# Replacements in a nanobody designed against MraZ

The target is the bacterial transcriptional regulator MraZ: MFIGEYQHNIDPKKRLALPSKFRKELGNKVVVTRGLDKCLFVYPAKIWKELAEKLGTLPMGESTTRSFVRLMLAGAVEGDMDSQGRVLLPEYLKEYAGLDKNVTVAGLFNRLEIWDEKKWNTYKTKAEENTDEIAEQLGKLGIY

The starting nanobody, numbered sequentially along its chain: EVQLVESGGGLVQAGGSLRLSCVASGIFANVDFAAWYRQPPGNERDWVATIIGDKTLYADSVKGRFTVSRDNAKNTLYLQMNSLEPEDTATYYCWDFLAVIWGQGTLVTVSS

Predicted complex (target, then binder):
Amino acid sequence: MFIGEYQHNIDPKKRLALPSKFRKELGNKVVVTRGLDKCLFVYPAKIWKELAEKLGTLPMGESTTRSFVRLMLAGAVEGDMDSQGRVLLPEYLKEYAGLDKNVTVAGLFNRLEIWDEKKWNTYKTKAEENTDEIAEQLGKLGIY
Amino acid sequence: EVQLVESGGGLVQAGGSLRLSCVASGIFANVDFAAWYRQPPGNERDWVATIIGDKTLYADSVKGRFTVSRDNAKNTLYLQMNSLEPEDTATYYCWDFLAVIWGQGTLVTVSS
């Protein structure tokens, strides 16, 4: 699975090299889409297919469901990785996530996330300061 | 690793109620974008209810009887099932859209 964080740069041609450690599991094709918290999600195309099928089974008679499915799927881009493991990031996705040159690629089990490096560092610092609170919440749930 | 664990299933009489829980565990686990499915004996998994941000969606067969909700502080998705009927007998599964994972399921049996 995808684990860890890696600092990378978006090149002048708006391509991002995905961590070489993940490329075998990612396969030849990936899907990049809008993530929560103003980041991007990257899925292997095989995993994305299952997600997209589940979205497609939602009842389409309601306008909210149609709007959400369109937003999620229409924002997604399937891309081939080049020989250096790079994928093109369309401008609208970079703009959504506020990506500049410096990014962090984080592994989150079945997906990667692409964050602006400064936003990620702020998020990570805040999470590290709250470690005792996180452990306490896990203890309340019987996990810790 | 992200895991979903369902609980709260069991045997209940027709007309009764049950509340199912699905606890998401793991780093960055949450239930902001999740669903309930059910698999009746000998059948495929059917969609039951979805929560997407602030919106909830329901299959026609359960509207007015089932309510999906969540508690983000506990990373827990709930399914409140009222006015249960024998046709609601199934294994109920939690699904996380973003992590693309299933829970292991919890069996609900509704007796007449």
């Amino acid at each position: 699975m995808f684990i860890g964080e890696y600092q990378h740069n978006i090149d002048p041609k708006k391509r991002l090299a995905l961590p070489s450690k993940f490329r075998k599991e990612l396969g030849n094709k990936v899907v990049v889409t809008r993530g929560l918290d103003k980041c991007l999600f990257v899925y292997p195309a095989k995993i994305w297919k299952e997600l997209a099928e589940k979205l497609g089974t939602l009842p389409m008679g309601e306008s909210t469901t149609r709007s959400f499915v369109r937003l999620m799927l229409a924002g997604a881009v399937e891309g081939d990785m080049d020989s250096q493991g790079r994928v093109l990031l369309p401008e609208y996705l970079k703009e959504y996530a506020g990506l500049d040159k410096n990014v962090t690629v984080a592994g989150l089990f079945n997906r990667l996330e692409i964050w602006d490096e400064k936003k990620w560092n702020t998020y990570k610092t805040k999470a590290e300061e709250n470690t005792d609170e996180i452990a306490e919440q896990l203890g309340k749930l019987g996990i810790y | 690793e992200v895991q979903l664990v369902e609980s709260g299933g069991g045997l209940v009489q027709a007309g009764g109620s049950l509340r199912l829980s699905c606890v998401a565990s793991g780093i960055f686990a949450n239930v902001d974008f999740a669903a309930w499915y059910r698999q009746p004996p000998g059948n495929e998994r059917d969609w039951v209810a979805t929560i997407i941000g602030d919106k909830t969606l329901y299959a026609d067969s359960v509207k007015g009887r089932f309510t999906v909700s969540r508690d983000n502080a506990k990373n827990t998705l709930y399914l409140q099932m009222n006015s249960l009927e024998p046709e609601d007998t199934a294994t109920y599964y939690c699904w996380d859209f973003l992590a693309v994972i299933w829970g292991q399921g919890t069996l609900v049996t509704v007796s007449s």

All structures and binding outcomes here are computed rather than measured.

## Phenylalanine in place of Leu57

Binder Leu57, in CDR2, touches target Thr65. Gain, loss or no change from phenylalanine here?

Result: A predicted loss, so the starting design remains the baseline. The mutant cannot be placed reliably on the target, perhaps because the rigid ring needs more room than leucine.

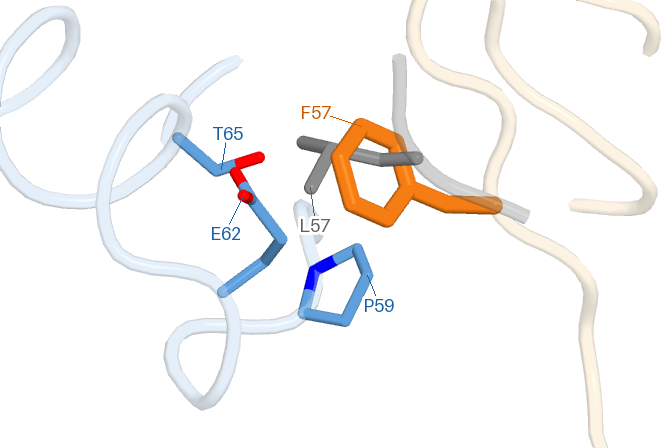
Phenylalanine (orange) in place of Leu57 (gray), with target Pro59, Glu62 and Thr65 (blue). Here and below, any dashes link polar atoms that lie close in one sampled model; the text goes by what most predictions agree on, which may be fewer bonds.

## Histidine in place of Thr50

Binder Thr50, in CDR2, rests against target Leu58. What verdict would you give histidine here?

Result: Favourable; predicted binding goes up, and this mutant becomes the baseline. His50 lies against target Thr65 and hydrogen-bonds to it. The longer reach of its polar ring probably outweighs the contacts that binder Leu57 and Val100 lose with target Thr65 and Glu50, respectively.

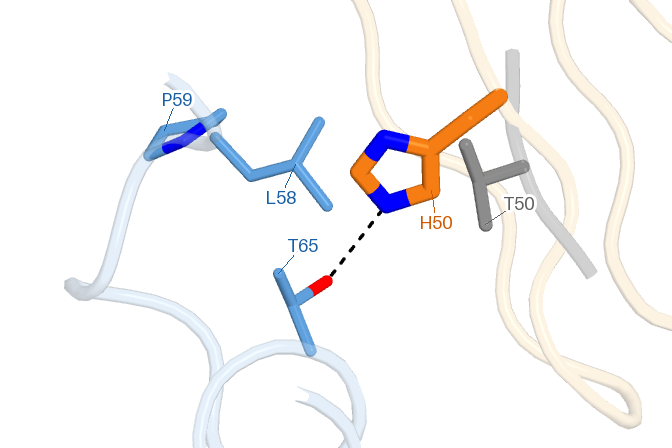
Histidine in place of Thr50, with target Leu58, Pro59 and Thr65.

## Arginine in place of Phe97

Binder Phe97, in CDR3, nestles among target Leu51, Lys54, Leu55, Leu58 and Phe68. What happens to affinity when arginine is introduced?

Result: Predicted affinity falls sharply, and the baseline stays. No reliable binding arrangement emerges. A positive charge is probably costly among these hydrophobic side chains, especially beside a lysine.

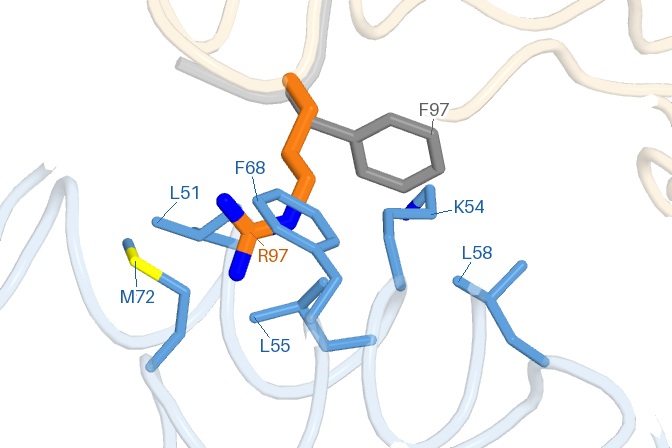
Arginine in place of Phe97, laid onto the baseline pose, with target Leu51, Lys54, Leu55, Leu58, Phe68 and Met72.

## Aspartate in place of Phe97

Aspartate brings a negative charge to the leucine-rich patch that binder Phe97 covers. Is this mutant a weaker or stronger partner?

Result: Much weaker, the prediction suggests, so phenylalanine stays. The bound position is uncertain. Any attraction to target Lys54 seems too little to repay stripping water from a carboxylate and losing the ring.

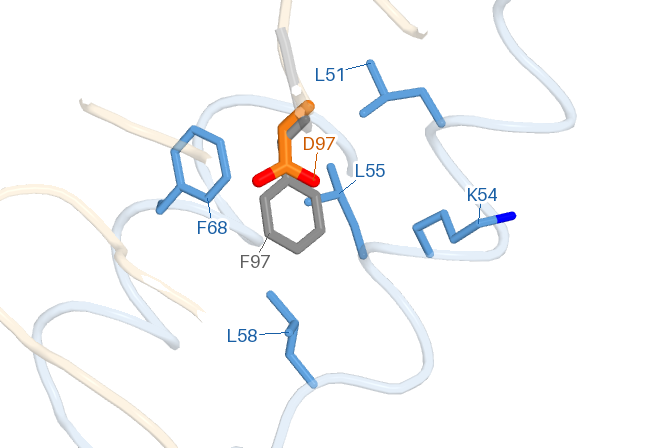
Aspartate in place of Phe97, with target Leu51, Lys54, Leu55, Leu58 and Phe68.

## Serine in place of Phe97

Gain, loss or no change from small, uncharged serine where binder Phe97 meets that same patch?

Result: A large predicted loss, leaving the baseline unchanged. Again no convincing complex forms. Since serine is neutral, the missing hydrophobic bulk probably matters in its own right.

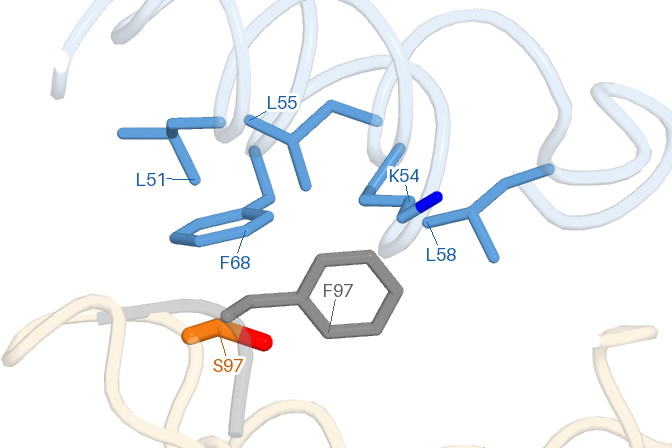
Serine in place of Phe97, with target Leu51, Lys54, Leu55, Leu58 and Phe68.

## Isoleucine in place of Phe33

Binder Phe33, in CDR1, contacts target Leu36 and Phe68. What verdict would you give isoleucine here?

Result: Favourable; modelled binding goes up, and Ile33 joins the baseline. It touches only target Phe68, so added contacts do not explain the gain. A compact hydrophobic side chain may fit more easily against that ring.

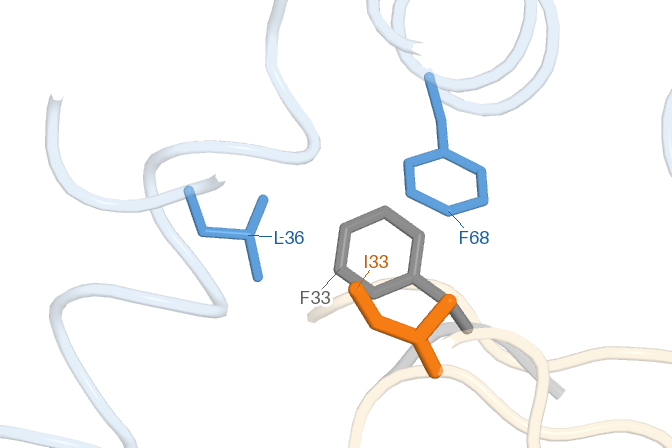
Isoleucine in place of Phe33, with target Leu36 and Phe68.

## Leucine in place of Phe28

Binder Phe28, in CDR1, lies against target Leu108 and Phe109. What happens to affinity when leucine is introduced?

Result: Computed affinity falls, and the baseline keeps Phe28. Leucine touches target Leu108 and Ile143, but neither it nor binder Ile101 reaches target Phe109. Poorer coverage of that ring may contribute.

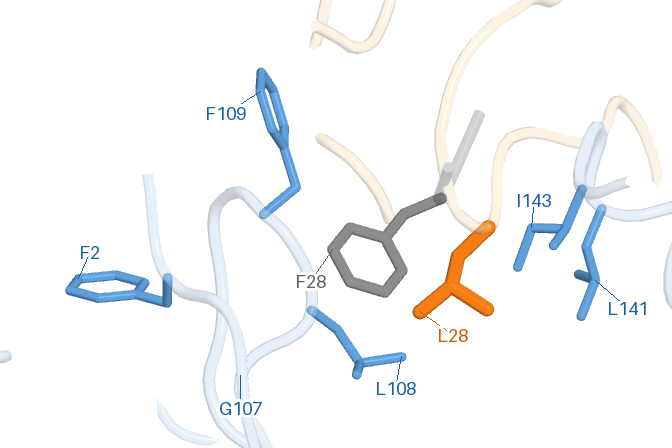
Leucine in place of Phe28, with target Leu108, Phe109, Ile143 and their neighbours.

## Threonine in place of Phe97

Binder Phe97 still meets target Leu51, Lys54, Leu55, Leu58 and Phe68. Is the threonine mutant a weaker or stronger partner?

Result: Far weaker, as modelled, so the baseline stands. Thr97 hydrogen-bonds to target Arg111, but the binder shifts, and its Leu98 loses a backbone hydrogen bond to target Tyr43. New polar contacts apparently cannot replace the hydrophobic anchor.

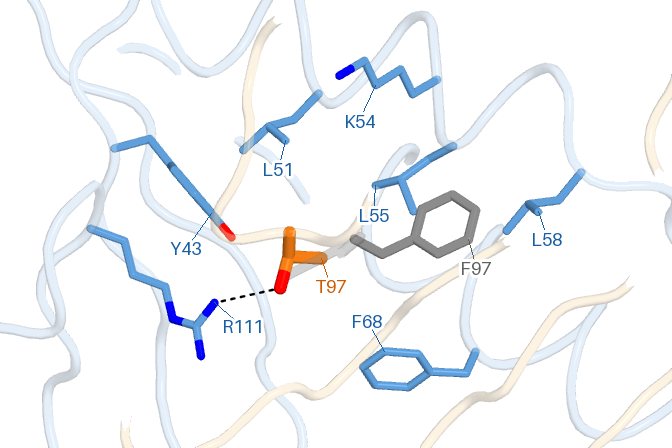
Threonine in place of Phe97, with target Tyr43, Leu51, Lys54, Leu55, Leu58, Phe68 and Arg111.

## Serine in place of Phe28, valine in place of Leu57, proline in place of Val100

Binder Phe28 touches target Leu108 and Phe109, and binder Leu57 now touches target Pro59 and Glu62. Val100, in CDR3, meets target Tyr43, Ile47 and Leu51. Gain, loss or no change from these replacements together?

Result: A predicted gain, and all three enter the baseline. Ser28 touches target Leu108 and hydrogen-bonds to its backbone, while Val57 stays against target Glu62. Pro100 keeps valine's contacts and adds a backbone hydrogen bond to target Asn110, as binder Ala99 loses its own. Binder Phe97 and Ile101 also lose touch with target Phe68 and Phe109, respectively. Proline may stiffen the loop and serine may secure the interface edge, but no single replacement can be credited.

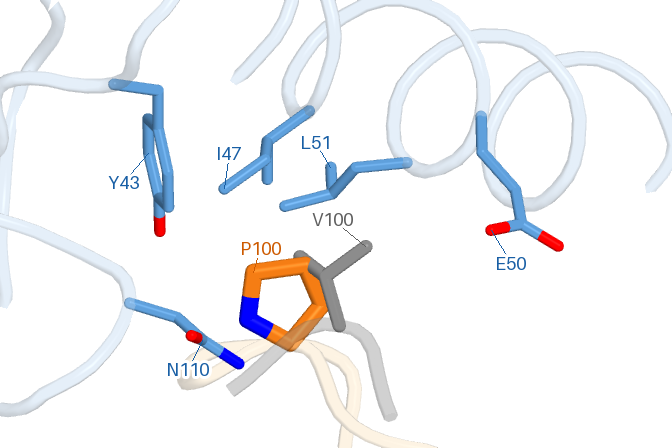
Proline in place of Val100, with target Tyr43, Ile47, Glu50, Leu51 and Asn110.

## Serine in place of Ala99

Binder Ala99, in CDR3, only grazes target Tyr43, Asn110 and Arg111. What verdict would you give serine here?

Result: Neutral; predicted binding is essentially flat, and alanine stays. Serine brushes the same residues, apparently small enough to fit while gaining nothing from its hydroxyl.

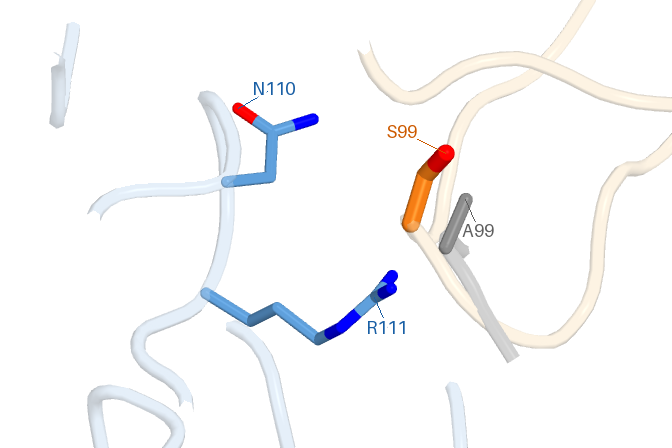
Serine in place of Ala99, with target Asn110 and Arg111.

## Asparagine in place of Ala99

What happens to affinity when the larger asparagine is introduced where binder Ala99 skims target Tyr43, Asn110 and Arg111?

Result: Expected affinity falls steeply, and the baseline holds. Asn99 hydrogen-bonds to target Arg111 and the backbone of target Asn110, while binder Phe97 regains target Phe68. These contacts do not explain the loss; crowding or the cost of dehydrating the amide might.

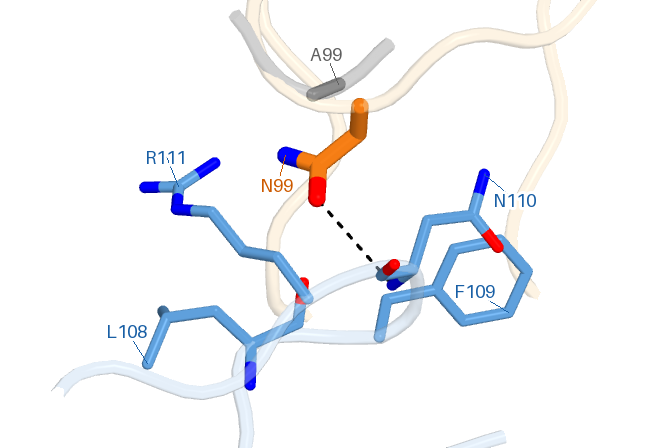
Asparagine in place of Ala99, with target Leu108, Phe109, Asn110 and Arg111.

## Phenylalanine in place of Lys55

Binder Lys55, in CDR2, lies along target Glu62 and Thr64. Is the phenylalanine mutant a weaker or stronger partner?

Result: Weaker, by prediction, so lysine is kept. The ring touches target Thr64 but not Glu62, although binder Phe97 regains target Phe68. A flexible, positive side chain probably suits this polar, acidic spot better.

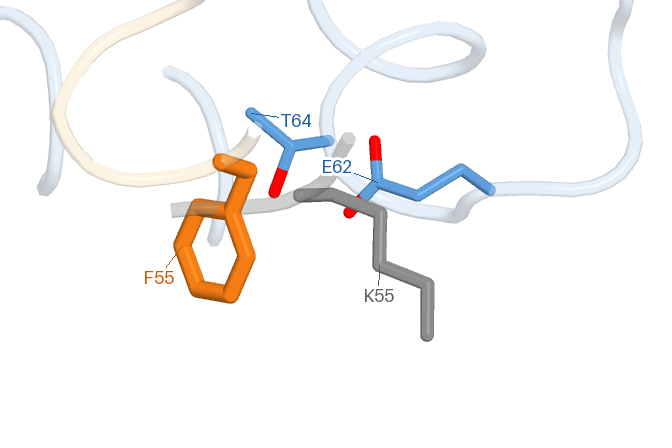
Phenylalanine in place of Lys55, with target Glu62 and Thr64.

## Isoleucine in place of Ala99

Binder Ala99 has only glancing contact with target Tyr43, Asn110 and Arg111. Gain, loss or no change from hydrophobic isoleucine?

Result: A large computed loss, and alanine remains. Ile99 merely brushes target Asn110, the binder moves, and its Ser28 parts from target Leu108. Taken with serine and asparagine, this suggests a size limit regardless of polarity.

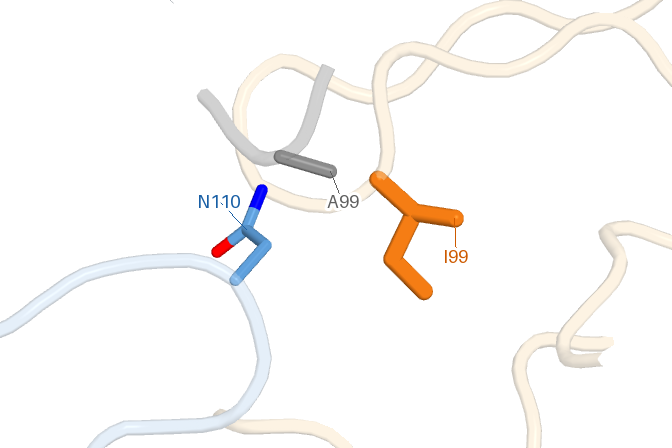
Isoleucine in place of Ala99, with target Asn110 and the baseline binder laid onto the mutant's pose.

## Asparagine in place of His50

Binder His50 contacts target Leu58, Pro59 and Thr65, hydrogen-bonding to the last. What verdict would you give asparagine here?

Result: Unfavourable; modelled binding goes down, so histidine stays. Asn50 keeps the hydrogen bond and touches target Leu58, but no longer fits closely against Pro59 or Thr65. Histidine's ring surface seems to matter more than the hydrogen bonds that binder Tyr37 gains with target Lys54 and Thr57.

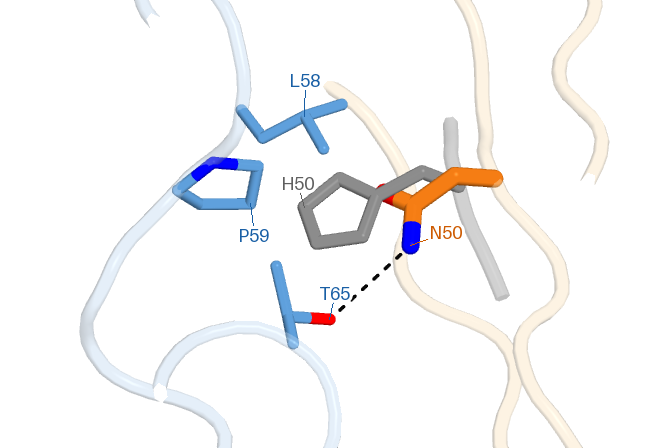
Asparagine in place of His50, with target Leu58, Pro59 and Thr65.

## Isoleucine in place of Phe97

In this baseline, binder Phe97 rests on target Lys54, Leu55 and Leu58. What happens to affinity when isoleucine is introduced?

Result: Predicted affinity falls, and the baseline is unchanged. Ile97 touches target Phe68 instead. Despite a new salt bridge from binder Lys55 to target Glu62, binder Tyr37, Trp95 and Trp102 lose contacts with the target helix bearing Glu50 and Lys54. Hydrophobicity probably softens the loss, but the broad ring appears to fit better.

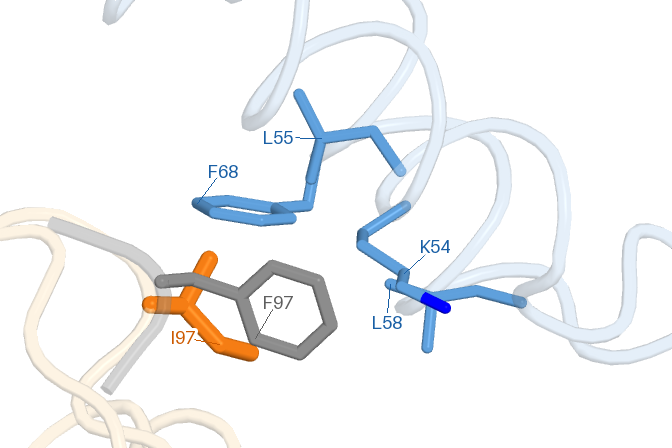
Isoleucine in place of Phe97, with target Lys54, Leu55, Leu58 and Phe68.

## Valine in place of Ile33, leucine in place of Phe97, glutamate in place of Pro100

Binder Ile33 touches target Leu36 and Phe68, and binder Phe97 touches target Lys54, Leu55 and Leu58. Binder Pro100 meets target Tyr43, Ile47 and Leu51, with a backbone hydrogen bond to Asn110. Is the triple mutant a weaker or stronger partner?

Result: Much weaker, as computed, and none of the replacements is kept. No dependable bound structure emerges. Trimming two hydrophobic side chains while pushing a charge against nonpolar surface could explain this, but the effects cannot be separated.

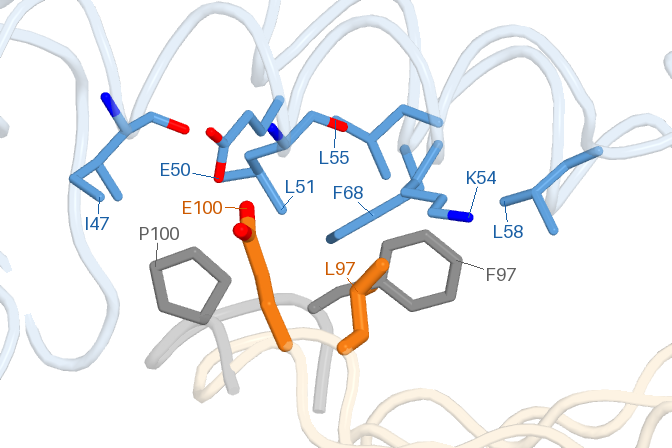
Leucine in place of Phe97 and glutamate in place of Pro100, with target Ile47, Glu50, Leu51, Lys54, Leu55, Leu58 and Phe68.

## Phenylalanine in place of Ser28, isoleucine in place of Leu98, serine in place of Ala99

Binder Ser28 hydrogen-bonds to target Leu108, while binder Ala99 makes little contact. Leu98, in CDR3, touches target Leu36, Phe41 and Phe68, with backbone hydrogen bonds to Tyr43 and Arg111. Gain, loss or no change from this combination?

Result: Essentially no predicted change, so the baseline stays. Ile98 and Ser99 reproduce their predecessors' contacts, Phe28 trades the hydrogen bond for contact with target Phe109, and binder Phe97 regains target Phe68. The replacements may each be neutral, or may offset one another.

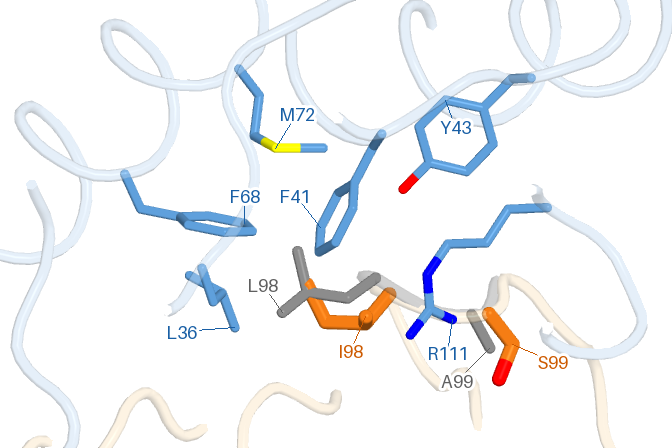
Isoleucine in place of Leu98 and serine in place of Ala99, with target Leu36, Phe41, Tyr43, Phe68, Met72 and Arg111.

## Glutamate in place of Trp95

Binder Trp95, in CDR3, lies across target Glu50 and Lys54. What verdict would you give glutamate here?

Result: Unfavourable; predicted binding goes far down, and tryptophan stays. Glu95 forms a salt bridge with target Lys54, but binder Trp102 loses its hydrogen bond to target Glu50, and binder Phe97 leaves target Leu55. The ion pair probably cannot repay the lost ring surface, and target Glu50 may repel the new charge.

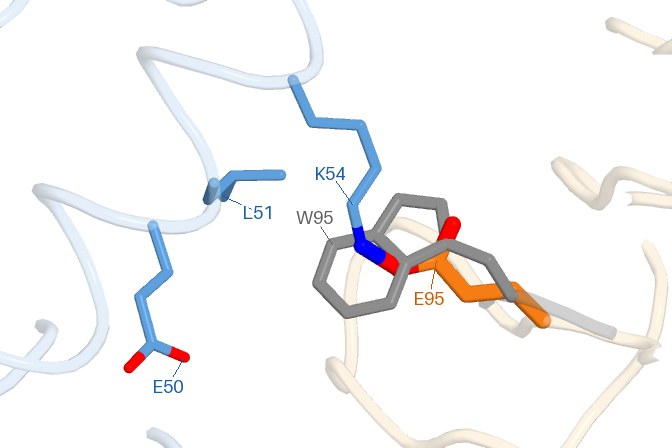
Glutamate in place of Trp95, with target Glu50, Leu51 and Lys54.

## What the predictions favour for MraZ

The best design carries Ser28, Ile33, His50, Val57 and Pro100. It has a confidently modelled interface and is predicted to bind far better than the start.

Its sequence: EVQLVESGGGLVQAGGSLRLSCVASGISANVDIAAWYRQPPGNERDWVAHIIGDKTVYADSVKGRFTVSRDNAKNTLYLQMNSLEPEDTATYYCWDFLAPIWGQGTLVTVSS

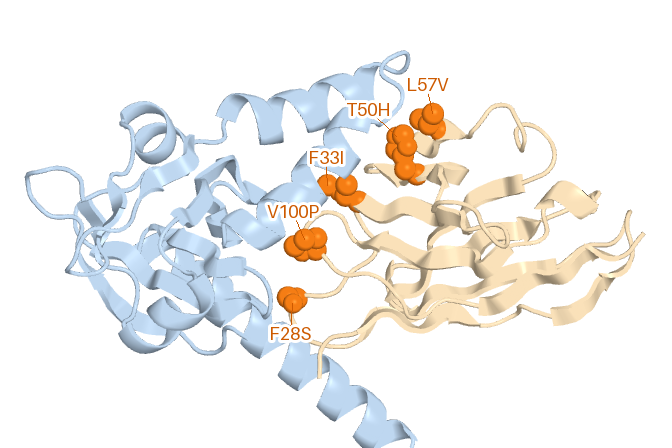
The final complex, with MraZ pale blue, the binder pale orange and side chains that differ from the start as orange spheres.

The predictions favour a largely hydrophobic CDR3: Phe97 on the target's leucine-rich patch and Trp95 across target Glu50 and Lys54. Beside them, binder Leu98 and Pro100 combine nonpolar contact with backbone hydrogen bonds, although neither position was varied alone. Binder position 99 does best when small, as alanine or serine.

Elsewhere on the binder, they favour compact isoleucine at 33 against target Phe68, histidine at 50 for both ring contact and a hydrogen bond to target Thr65, and lysine at 55 beside target Glu62. Ser28 and Val57 have support only in combination with Pro100.

They argue against charged or small polar residues at 97, glutamate at 95, bulk at 99, leucine at 28 and phenylalanine at 55 or 57. On this surface, a new hydrogen bond or salt bridge is not expected to make up for a lost aromatic anchor.